The starting design is a helical minibinder of 71 residues, and it has no convincing modelled position on its target, a DUF1934 domain-containing protein from a Eubacteriaceae bacterium.

Target: MNSMHEKKQSDNNVFITIKGNMSQGVGDADVIEFSTEGKLEKLGESLYLTYEESKISGLEGTTTTIRLDEDAMSVMRIGNVNYTMNFAKGTKYFNKYETNYGPLNMGIMTNDIKVTFENNRLKGITLDYDMDINGSNIGNNVVDICVDGE

Starting design: EEEEEEEKEELIEKIIKLAKKLIFMALFFNDYEYREKLIKKIKKLMKEAGIDEEELTKFLKQILSIIKAFQ

Folding the sequences together gives this model.
Amino acid sequence: MNSMHEKKQSDNNVFITIKGNMSQGVGDADVIEFSTEGKLEKLGESLYLTYEESKISGLEGTTTTIRLDEDAMSVMRIGNVNYTMNFAKGTKYFNKYETNYGPLNMGIMTNDIKVTFENNRLKGITLDYDMDINGSNIGNNVVDICVDGE
Amino acid sequence: EEEEEEEKEELIEKIIKLAKKLIFMALFFNDYEYREKLIKKIKKLMKEAGIDEEELTKFLKQILSIIKAFQ
Repeated sequence: MNSMHEKKQSDNNVFITIKGNMSQGVGDADVIEFSTEGKLEKLGESLYLTYEESKISGLEGTTTTIRLDEDAMSVMRIGNVNYTMNFAKGTKYFNKYETNYGPLNMGIMTNDIKVTFENNRLKGITLDYDMDINGSNIGNNVVDICVDGE
Repeated sequence: EEEEEEEKEELIEKIIKLAKKLIFMALFFNDYEYREKLIKKIKKLMKEAGIDEEELTKFLKQILSIIKAFQ
């Protein structure tokens, strides 16, 4: 075994921790957190954080990719479930879904996307957004994504 | 009578807060066990607020349909 000749591509493995902080304005907020193993890759000017969904999430057979650009981010799920959610600082996106109770129009207003680096390597993403359903404000969510090397 | 309506309004606020949590969860956090716990709590609070079974069923179906959009 000759570790001197290993390529940096084998060092793409990361631990990903995603923590959600949901509030309706004042005081106490609920925190939800999970961790998973994944991969961090740079392609062009974009960063890609990829992990496989597990039986615990109910999305087994689905690959989740978080794409990070300047002031923009997307969450893409491909496999047994397929969709993309887009976030761009200062921008509101709308997604329409058909439901048994008629069309549902979900609005997501991205307030901020903050990115931190340690030694030129992605260390964290903070996504701050508001959600509404058919024009009615649901609340604010702050999602922290932490990326650690193995 | 006025106190009863205030207590019902407080329960409704708690129900809405939990429903919003379920919706936020569906985007990033699909934890079946935690989701089922929240649904049970919503059902309990709706019964305490005097919401009949038809309204309870309709409300829960709306919440579940939103969650299904991310499934």

All structures and outcomes here are computed, and none has been confirmed by experiment. Each round makes changes to the binder and compares the result with the reference, the best design so far.

## Round 1

Would a variant with threonine in place of Phe28 and proline in place of Asn30 be preferred over the reference? Yes, it is predicted to bind better, and it becomes the reference.

The binder now finds a definite position. In the loop after its first helix, Thr28 hydrogen-bonds to the target's Tyr129 and, through its backbone, to target Arg77, while Pro30 rests on target Leu59. Proline may stiffen the loop, but the credit belongs to the pair.

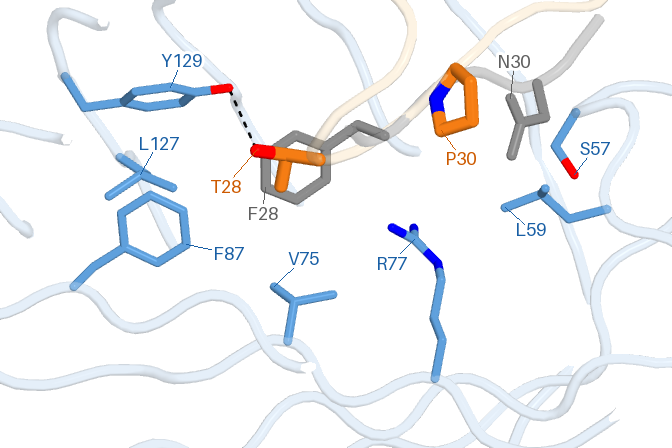
Thr28 and Pro30 near target Leu59, Arg77 and Tyr129, with old side chains gray, new ones orange and target residues blue. Here and below, any dashes link polar atoms that lie close in one sampled model; the discussion ignores those that don't recur across predictions.

## Round 2

Is leucine in place of Phe24 a gain, a loss or a wash? A predicted gain, and it is kept.

On the first helix, Leu24 retains the ring's contacts with target Met22, Tyr129, Met131, Gly139 and Asn141, giving up Ile138 and Asn140. A smaller hydrophobic side chain may fit this methionine-lined patch more comfortably.

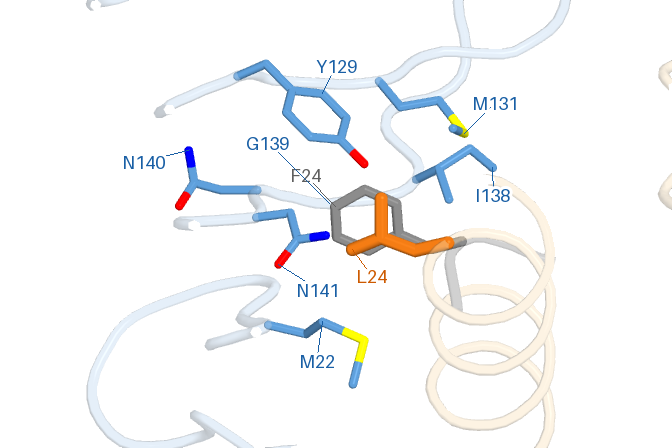
Leucine in place of Phe24, with target Met22, Tyr129 and Met131.

## Round 3

Do arginine in place of Lys20, glutamate in place of Asp31 and valine in place of Ala69 sacrifice binding strength? Yes, predicted strength falls, so the reference stays.

Arg20 loses lysine's hydrogen bond to the backbone of target Asn137. Glu31 still touches target Ile32, and Val69 sits more firmly on target Tyr97 and Thr99. Elsewhere, the binder's Leu27 and Gln71 lose backbone hydrogen bonds to target Tyr83 and Asn82. The lost bonds may outweigh the added packing.

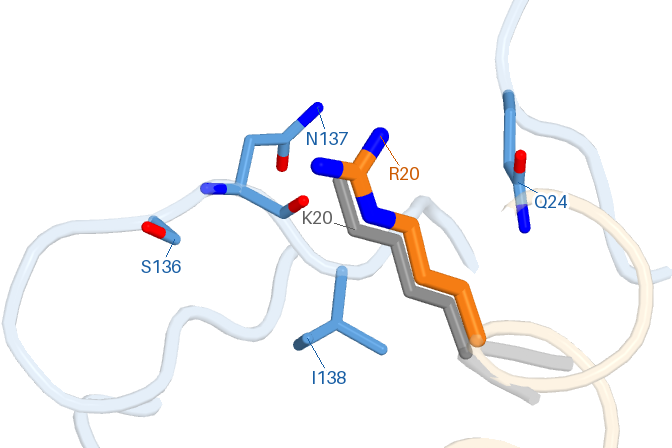
Arginine in place of Lys20, with target Asn137 and Ile138.

## Round 4

What is expected from arginine in place of both Lys17 and Lys43? Binding is likely comparable to the reference, and neither is kept.

Arg17 preserves a backbone hydrogen bond with target Gln24 and now also leans against it. Position 43, on the second helix, has no lasting target contact either way. Both changes conserve positive charge.

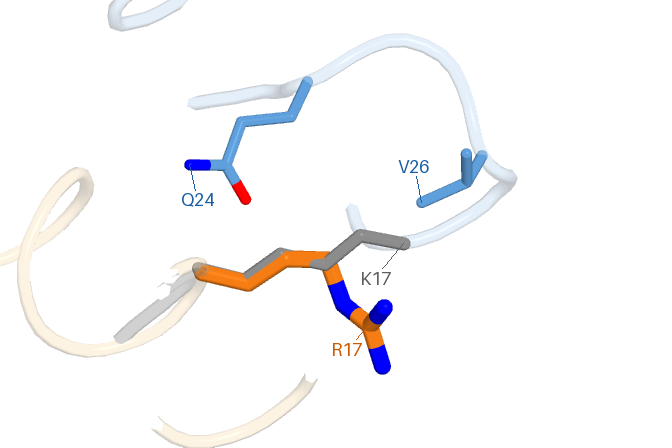
Arginine in place of Lys17, with target Gln24 and Val26.

## Round 5

Would tryptophan in place of Tyr32 be preferred? No, neither version is predicted to bind better, so tyrosine stays.

Both residues, at the start of the second helix, lie against target Gly58 and form a backbone-to-backbone hydrogen bond with target Ile56. That bond needs no particular side chain, which may explain the indifference.

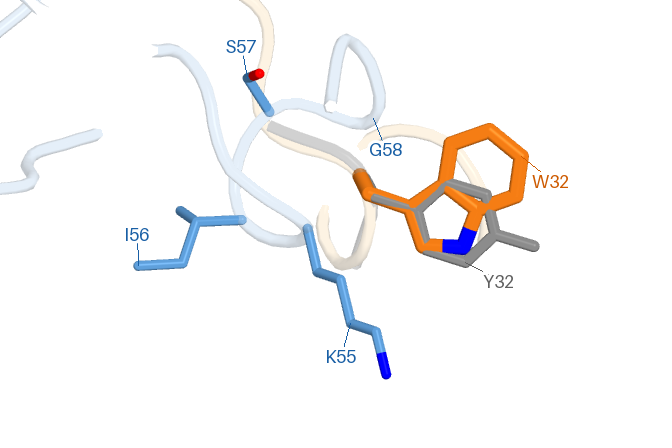
Tryptophan in place of Tyr32, with target Ile56 and Gly58.

## Round 6

Do glutamine in place of Tyr32, tyrosine in place of Ile66 and tryptophan in place of Phe70 make a gain, a loss or a wash? A predicted loss, and they are dropped.

Gln32 preserves the old contacts. On the third helix, Tyr66 meets target Thr99 instead of Leu104, and Trp70 keeps target Met106 but loses Tyr97 and Leu104. The larger rings may fit this hydrophobic surface poorly, though neither is tested alone.

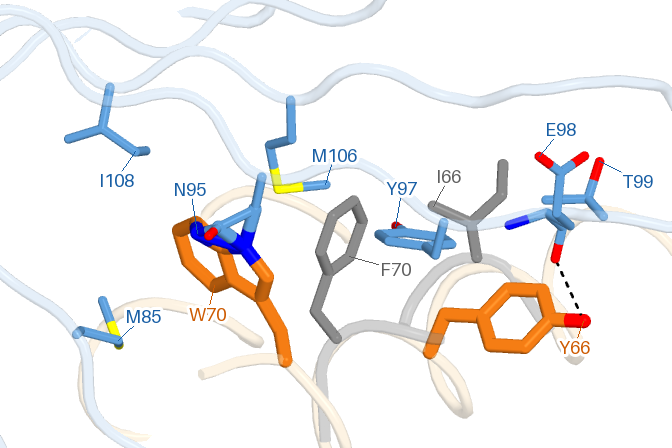
Trp70 and Tyr66, with target Tyr97, Thr99 and Met106.

## Round 7

Do arginine in place of Lys17, arginine in place of Gln62 and methionine in place of Phe70 sacrifice strength? No, predicted strength improves, and all three carry forward.

Flexible Met70 keeps target Tyr97, Leu104 and Met106 and also reaches Ile133. Arg62 lies on target Tyr101, as glutamine did, and the binder's Lys21 gains a salt bridge with target Asp28. Arg17 behaves as in round 4, which hints that the other changes matter more.

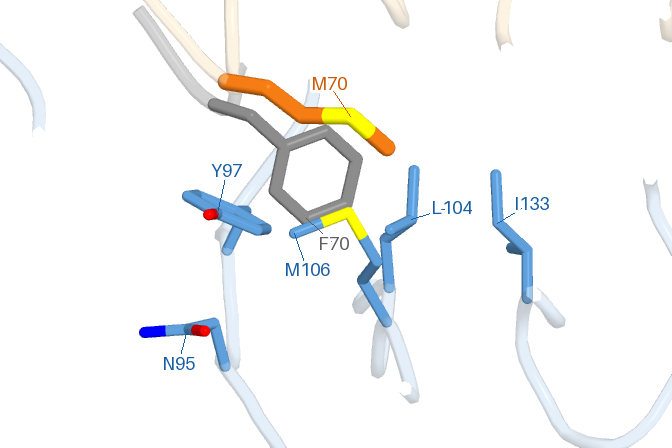
Methionine in place of Phe70, with target Tyr97, Leu104, Met106 and Ile133.

## Round 8

How should asparagine in place of both Phe29 and Gln71 fare? Binding is likely to be greatly impaired, so the reference stands.

The variant has no reliable position. In the reference, Phe29 nestles among the target's hydrophobic Ile18, Phe34, Ile66 and Val143, while terminal Gln71 lies along target Val81 and Tyr83 and pairs its backbone with Asn82. Either change could be responsible.

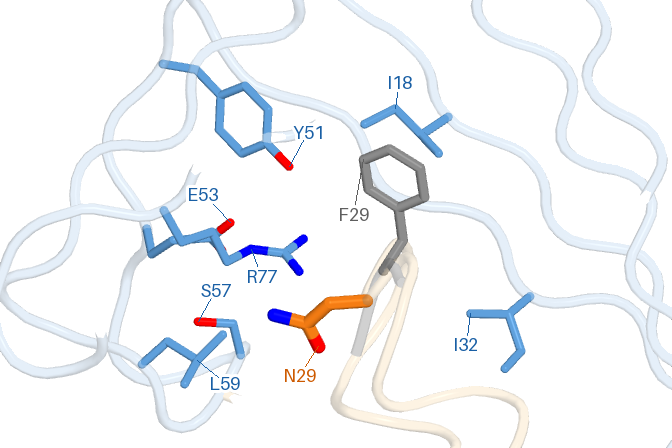
Asparagine in place of Phe29, with target Ile18, Ile32 and Leu59.

## Round 9

Would methionine in place of Thr28, asparagine in place of Phe29 and lysine in place of Tyr32 be preferred? Yes, this variant is predicted to bind better and becomes the reference.

Met28 gives up threonine's hydrogen bond to target Tyr129 but keeps the backbone bond to Arg77, and it reaches among target Val75, Met85, Phe87, Tyr129 and Val143. Asn29 trades hydrophobic packing for a hydrogen bond to target Asn141, and Lys32 preserves tyrosine's contacts. Plausibly, methionine takes over as the loop's hydrophobic anchor.

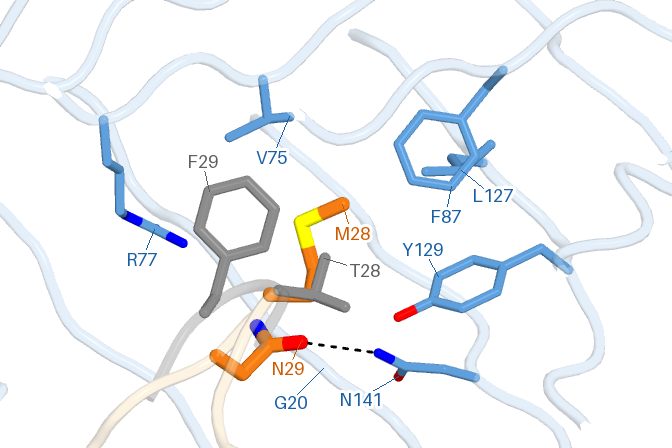
Met28 and Asn29, with target Val75, Phe87, Tyr129 and Asn141.

## Round 10

Gain, loss or wash for isoleucine in place of Leu27, phenylalanine in place of Met70 and asparagine in place of Gln71? A large predicted loss, and all are discarded.

No dependable position emerges. In the reference, Leu27 ties the loop to target Arg77 and Tyr83 through backbone hydrogen bonds and fits against Tyr83, Met85 and Met106, while Met70 touches target Tyr97. Asn71 is shared with round 8, making it a suspect.

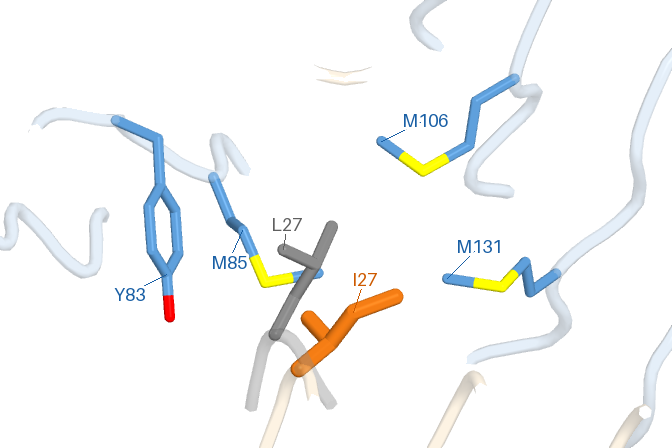
Isoleucine in place of Leu27, overlaid on the earlier pose, with target Tyr83, Met85 and Met106.

## Round 11

Does isoleucine in place of Leu27, on its own, sacrifice strength? Yes, predicted strength drops sharply, and leucine stays.

Ile27 keeps target Arg77 and Met85 but leaves Tyr83 and Met106 for Tyr129 and Met131. Its neighbor Met28 loses target Val75, Met85 and Phe87. In this setting, branching close to the backbone seems to unseat the loop's anchor.

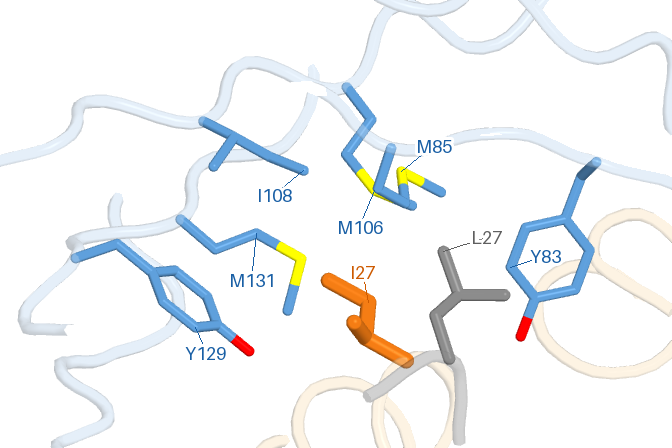
Isoleucine in place of Leu27, with target Tyr83, Met85, Tyr129 and Met131.

## Round 12

What is expected from asparagine in place of Asp31, isoleucine in place of Ala69 and phenylalanine in place of Met70? Binding is likely comparable, and the reference is retained.

Ile69 meets target Tyr97 and Leu104 rather than Thr99, and Phe70 meets Tyr83, Met85 and Met106 rather than Tyr97. However, Asn31 only grazes target Ile32, and the binder's Leu27 lets go of target Tyr83. Gains and losses may cancel.

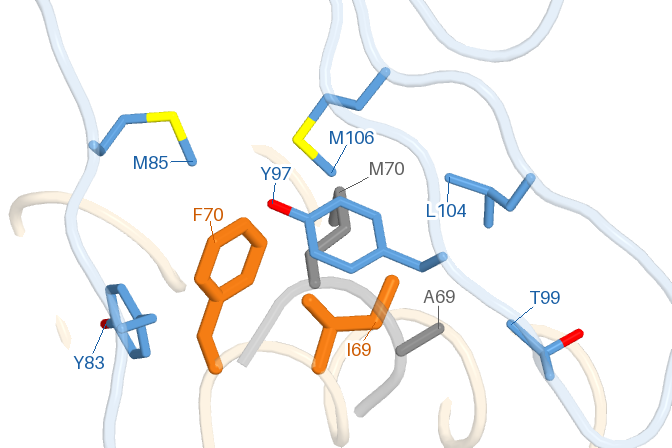
Phe70 and Ile69, with the old binder overlaid on the new pose, near target Tyr83, Tyr97 and Met106.

## Round 13

Would lysine in place of Leu24, threonine in place of Tyr34 and aspartate in place of Ser65 be preferred? No, the reference is predicted to bind far better.

The variant fails to settle on the target. Lysine brings charge to where Leu24 met target Met22, Met131 and Gly139. Threonine removes a ring that covered target Met22 and Ile32 and hydrogen-bonded to Asp30. Ser65 only brushed target Asn100 and Tyr101, so the other two changes are likelier causes.

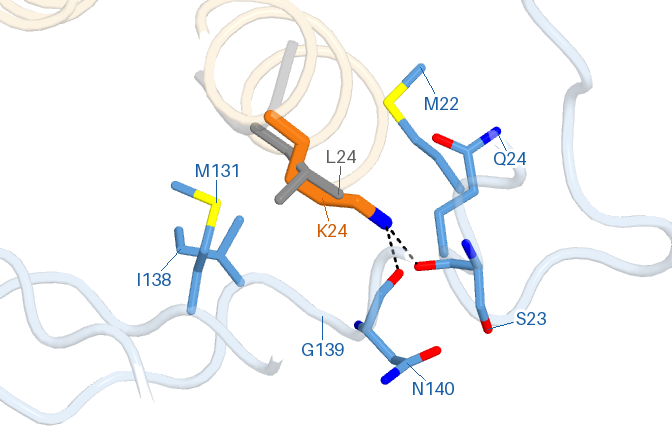
Lysine in place of Leu24, with target Met22, Met131 and Gly139.

## Round 14

Is asparagine in place of both Asp31 and Gln71 a gain, a loss or a wash? A large predicted loss, so neither is kept.

Again the binder's placement is uncertain. Asp31 touched target Ile32, but Asn31 was tolerated in round 12, which points toward Asn71. Its shorter side chain may be unable to lie along target Val81 and Tyr83 as glutamine does.

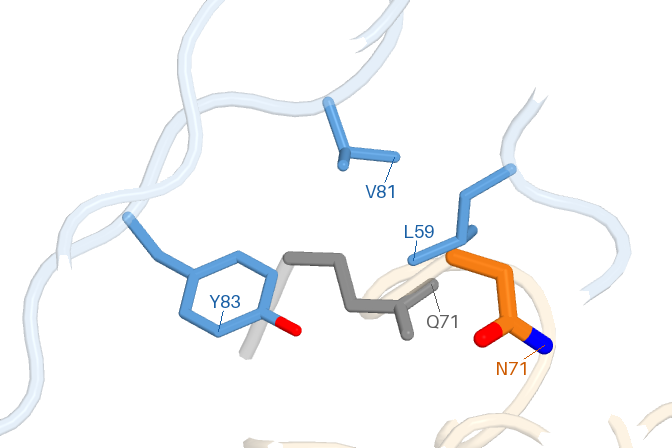
Asparagine in place of Gln71, overlaid on the earlier pose, with target Val81 and Tyr83.

## Round 15

Does glutamate in place of Lys61 sacrifice strength? No, predicted strength is preserved, and without a gain lysine stays.

Lys61, on the third helix, only skims target Tyr101, and Glu61 makes no persistent contact. Charge seems unimportant this far toward the rim.

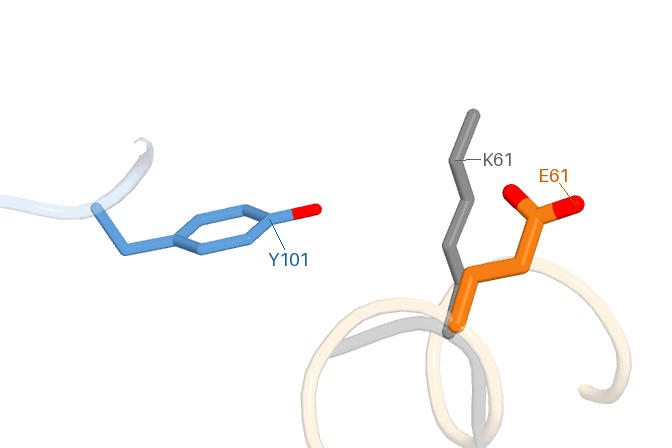
Glutamate in place of Lys61, with target Tyr101.

## Round 16

How should isoleucine in place of Leu27 fare together with phenylalanine in place of Met70? Binding is likely comparable, so the reference holds.

Ile27 again leaves target Tyr83 and Met106, but Phe70 now covers both, along with Met85 and Tyr97. The ring appears to fill the vacated space, offsetting the damage of round 11. This variant differs from that of round 10 only in retaining Gln71, so Asn71 accounts for the collapse there.

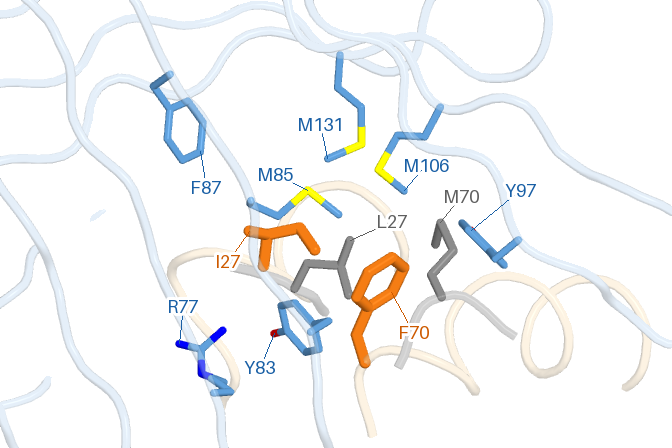
Ile27 and Phe70, with target Tyr83, Met85, Tyr97 and Met106.

## Round 17

Would methionine in place of Leu24, histidine in place of Met28 and leucine in place of Lys32 be preferred? No, the reference is predicted to bind far better.

Met24 adds target Ile138, Asn140 and Asn141, and Leu32 preserves the old contacts. His28 loses target Val75 and Phe87 and the backbone bond to Arg77. A rigid, polar ring probably suits this pocket poorly, though the change is not isolated.

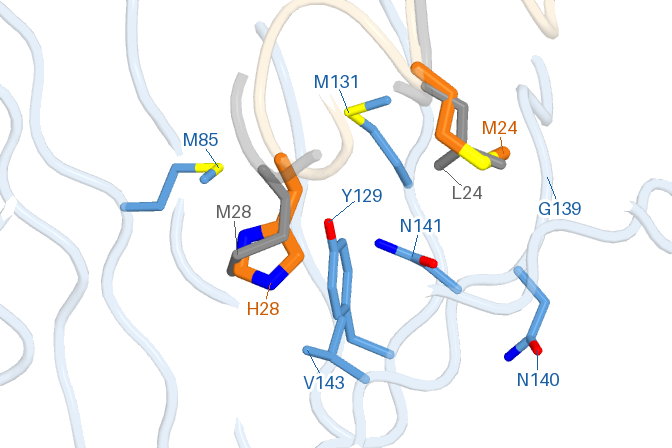
His28 and Met24, with target Met85, Tyr129, Met131 and Val143.

## The resulting design

The best design is that of round 9, with a confidently modelled interface and far better predicted binding than the start. Its new residues are Arg17, Leu24, Met28, Asn29, Pro30, Lys32, Arg62 and Met70.

Final design: EEEEEEEKEELIEKIIRLAKKLILMALMNPDKEYREKLIKKIKKLMKEAGIDEEELTKFLKRILSIIKAMQ

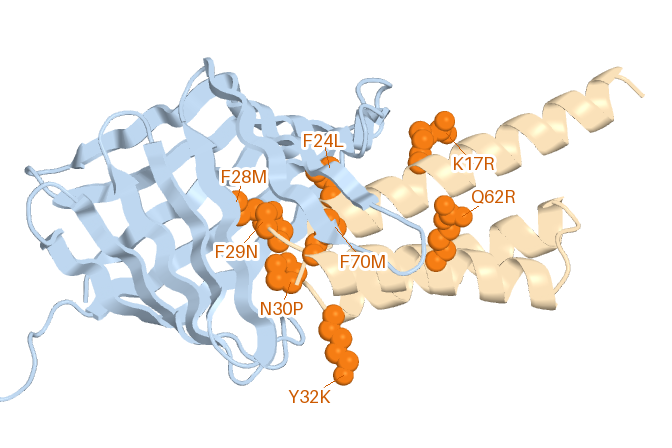
The final complex, with the target pale blue, the binder pale orange and side chains that differ from the start as orange spheres.

## What the target wants

The predictions favor a binder loop that lays hydrophobic side chains on the target's strands and hydrogen-bonds through its backbone to target Arg77 and Tyr83. Leucine suits binder position 27, and flexible methionine at 28 reaches the pocket around target Val75 and Phe87. Asn29 and Pro30 accompany them, though neither is tested alone.

Around that loop, the predictions favor leucine over phenylalanine at binder position 24, against target Met22 and Met131, and a hydrophobic methionine or phenylalanine at 70. Gln71 is worth keeping, as probably are the hydrogen-bonding Lys20 and Tyr34. Position 32 holds on through its backbone and appears to accept varied side chains, while 43 and 61 seem to matter little.

The predictions argue against asparagine at 71, and against isoleucine at 27 without phenylalanine at 70. With less certainty, because these changes come in groups, they also disfavor charge at 24, histidine at 28, and tyrosine at 66 with tryptophan at 70.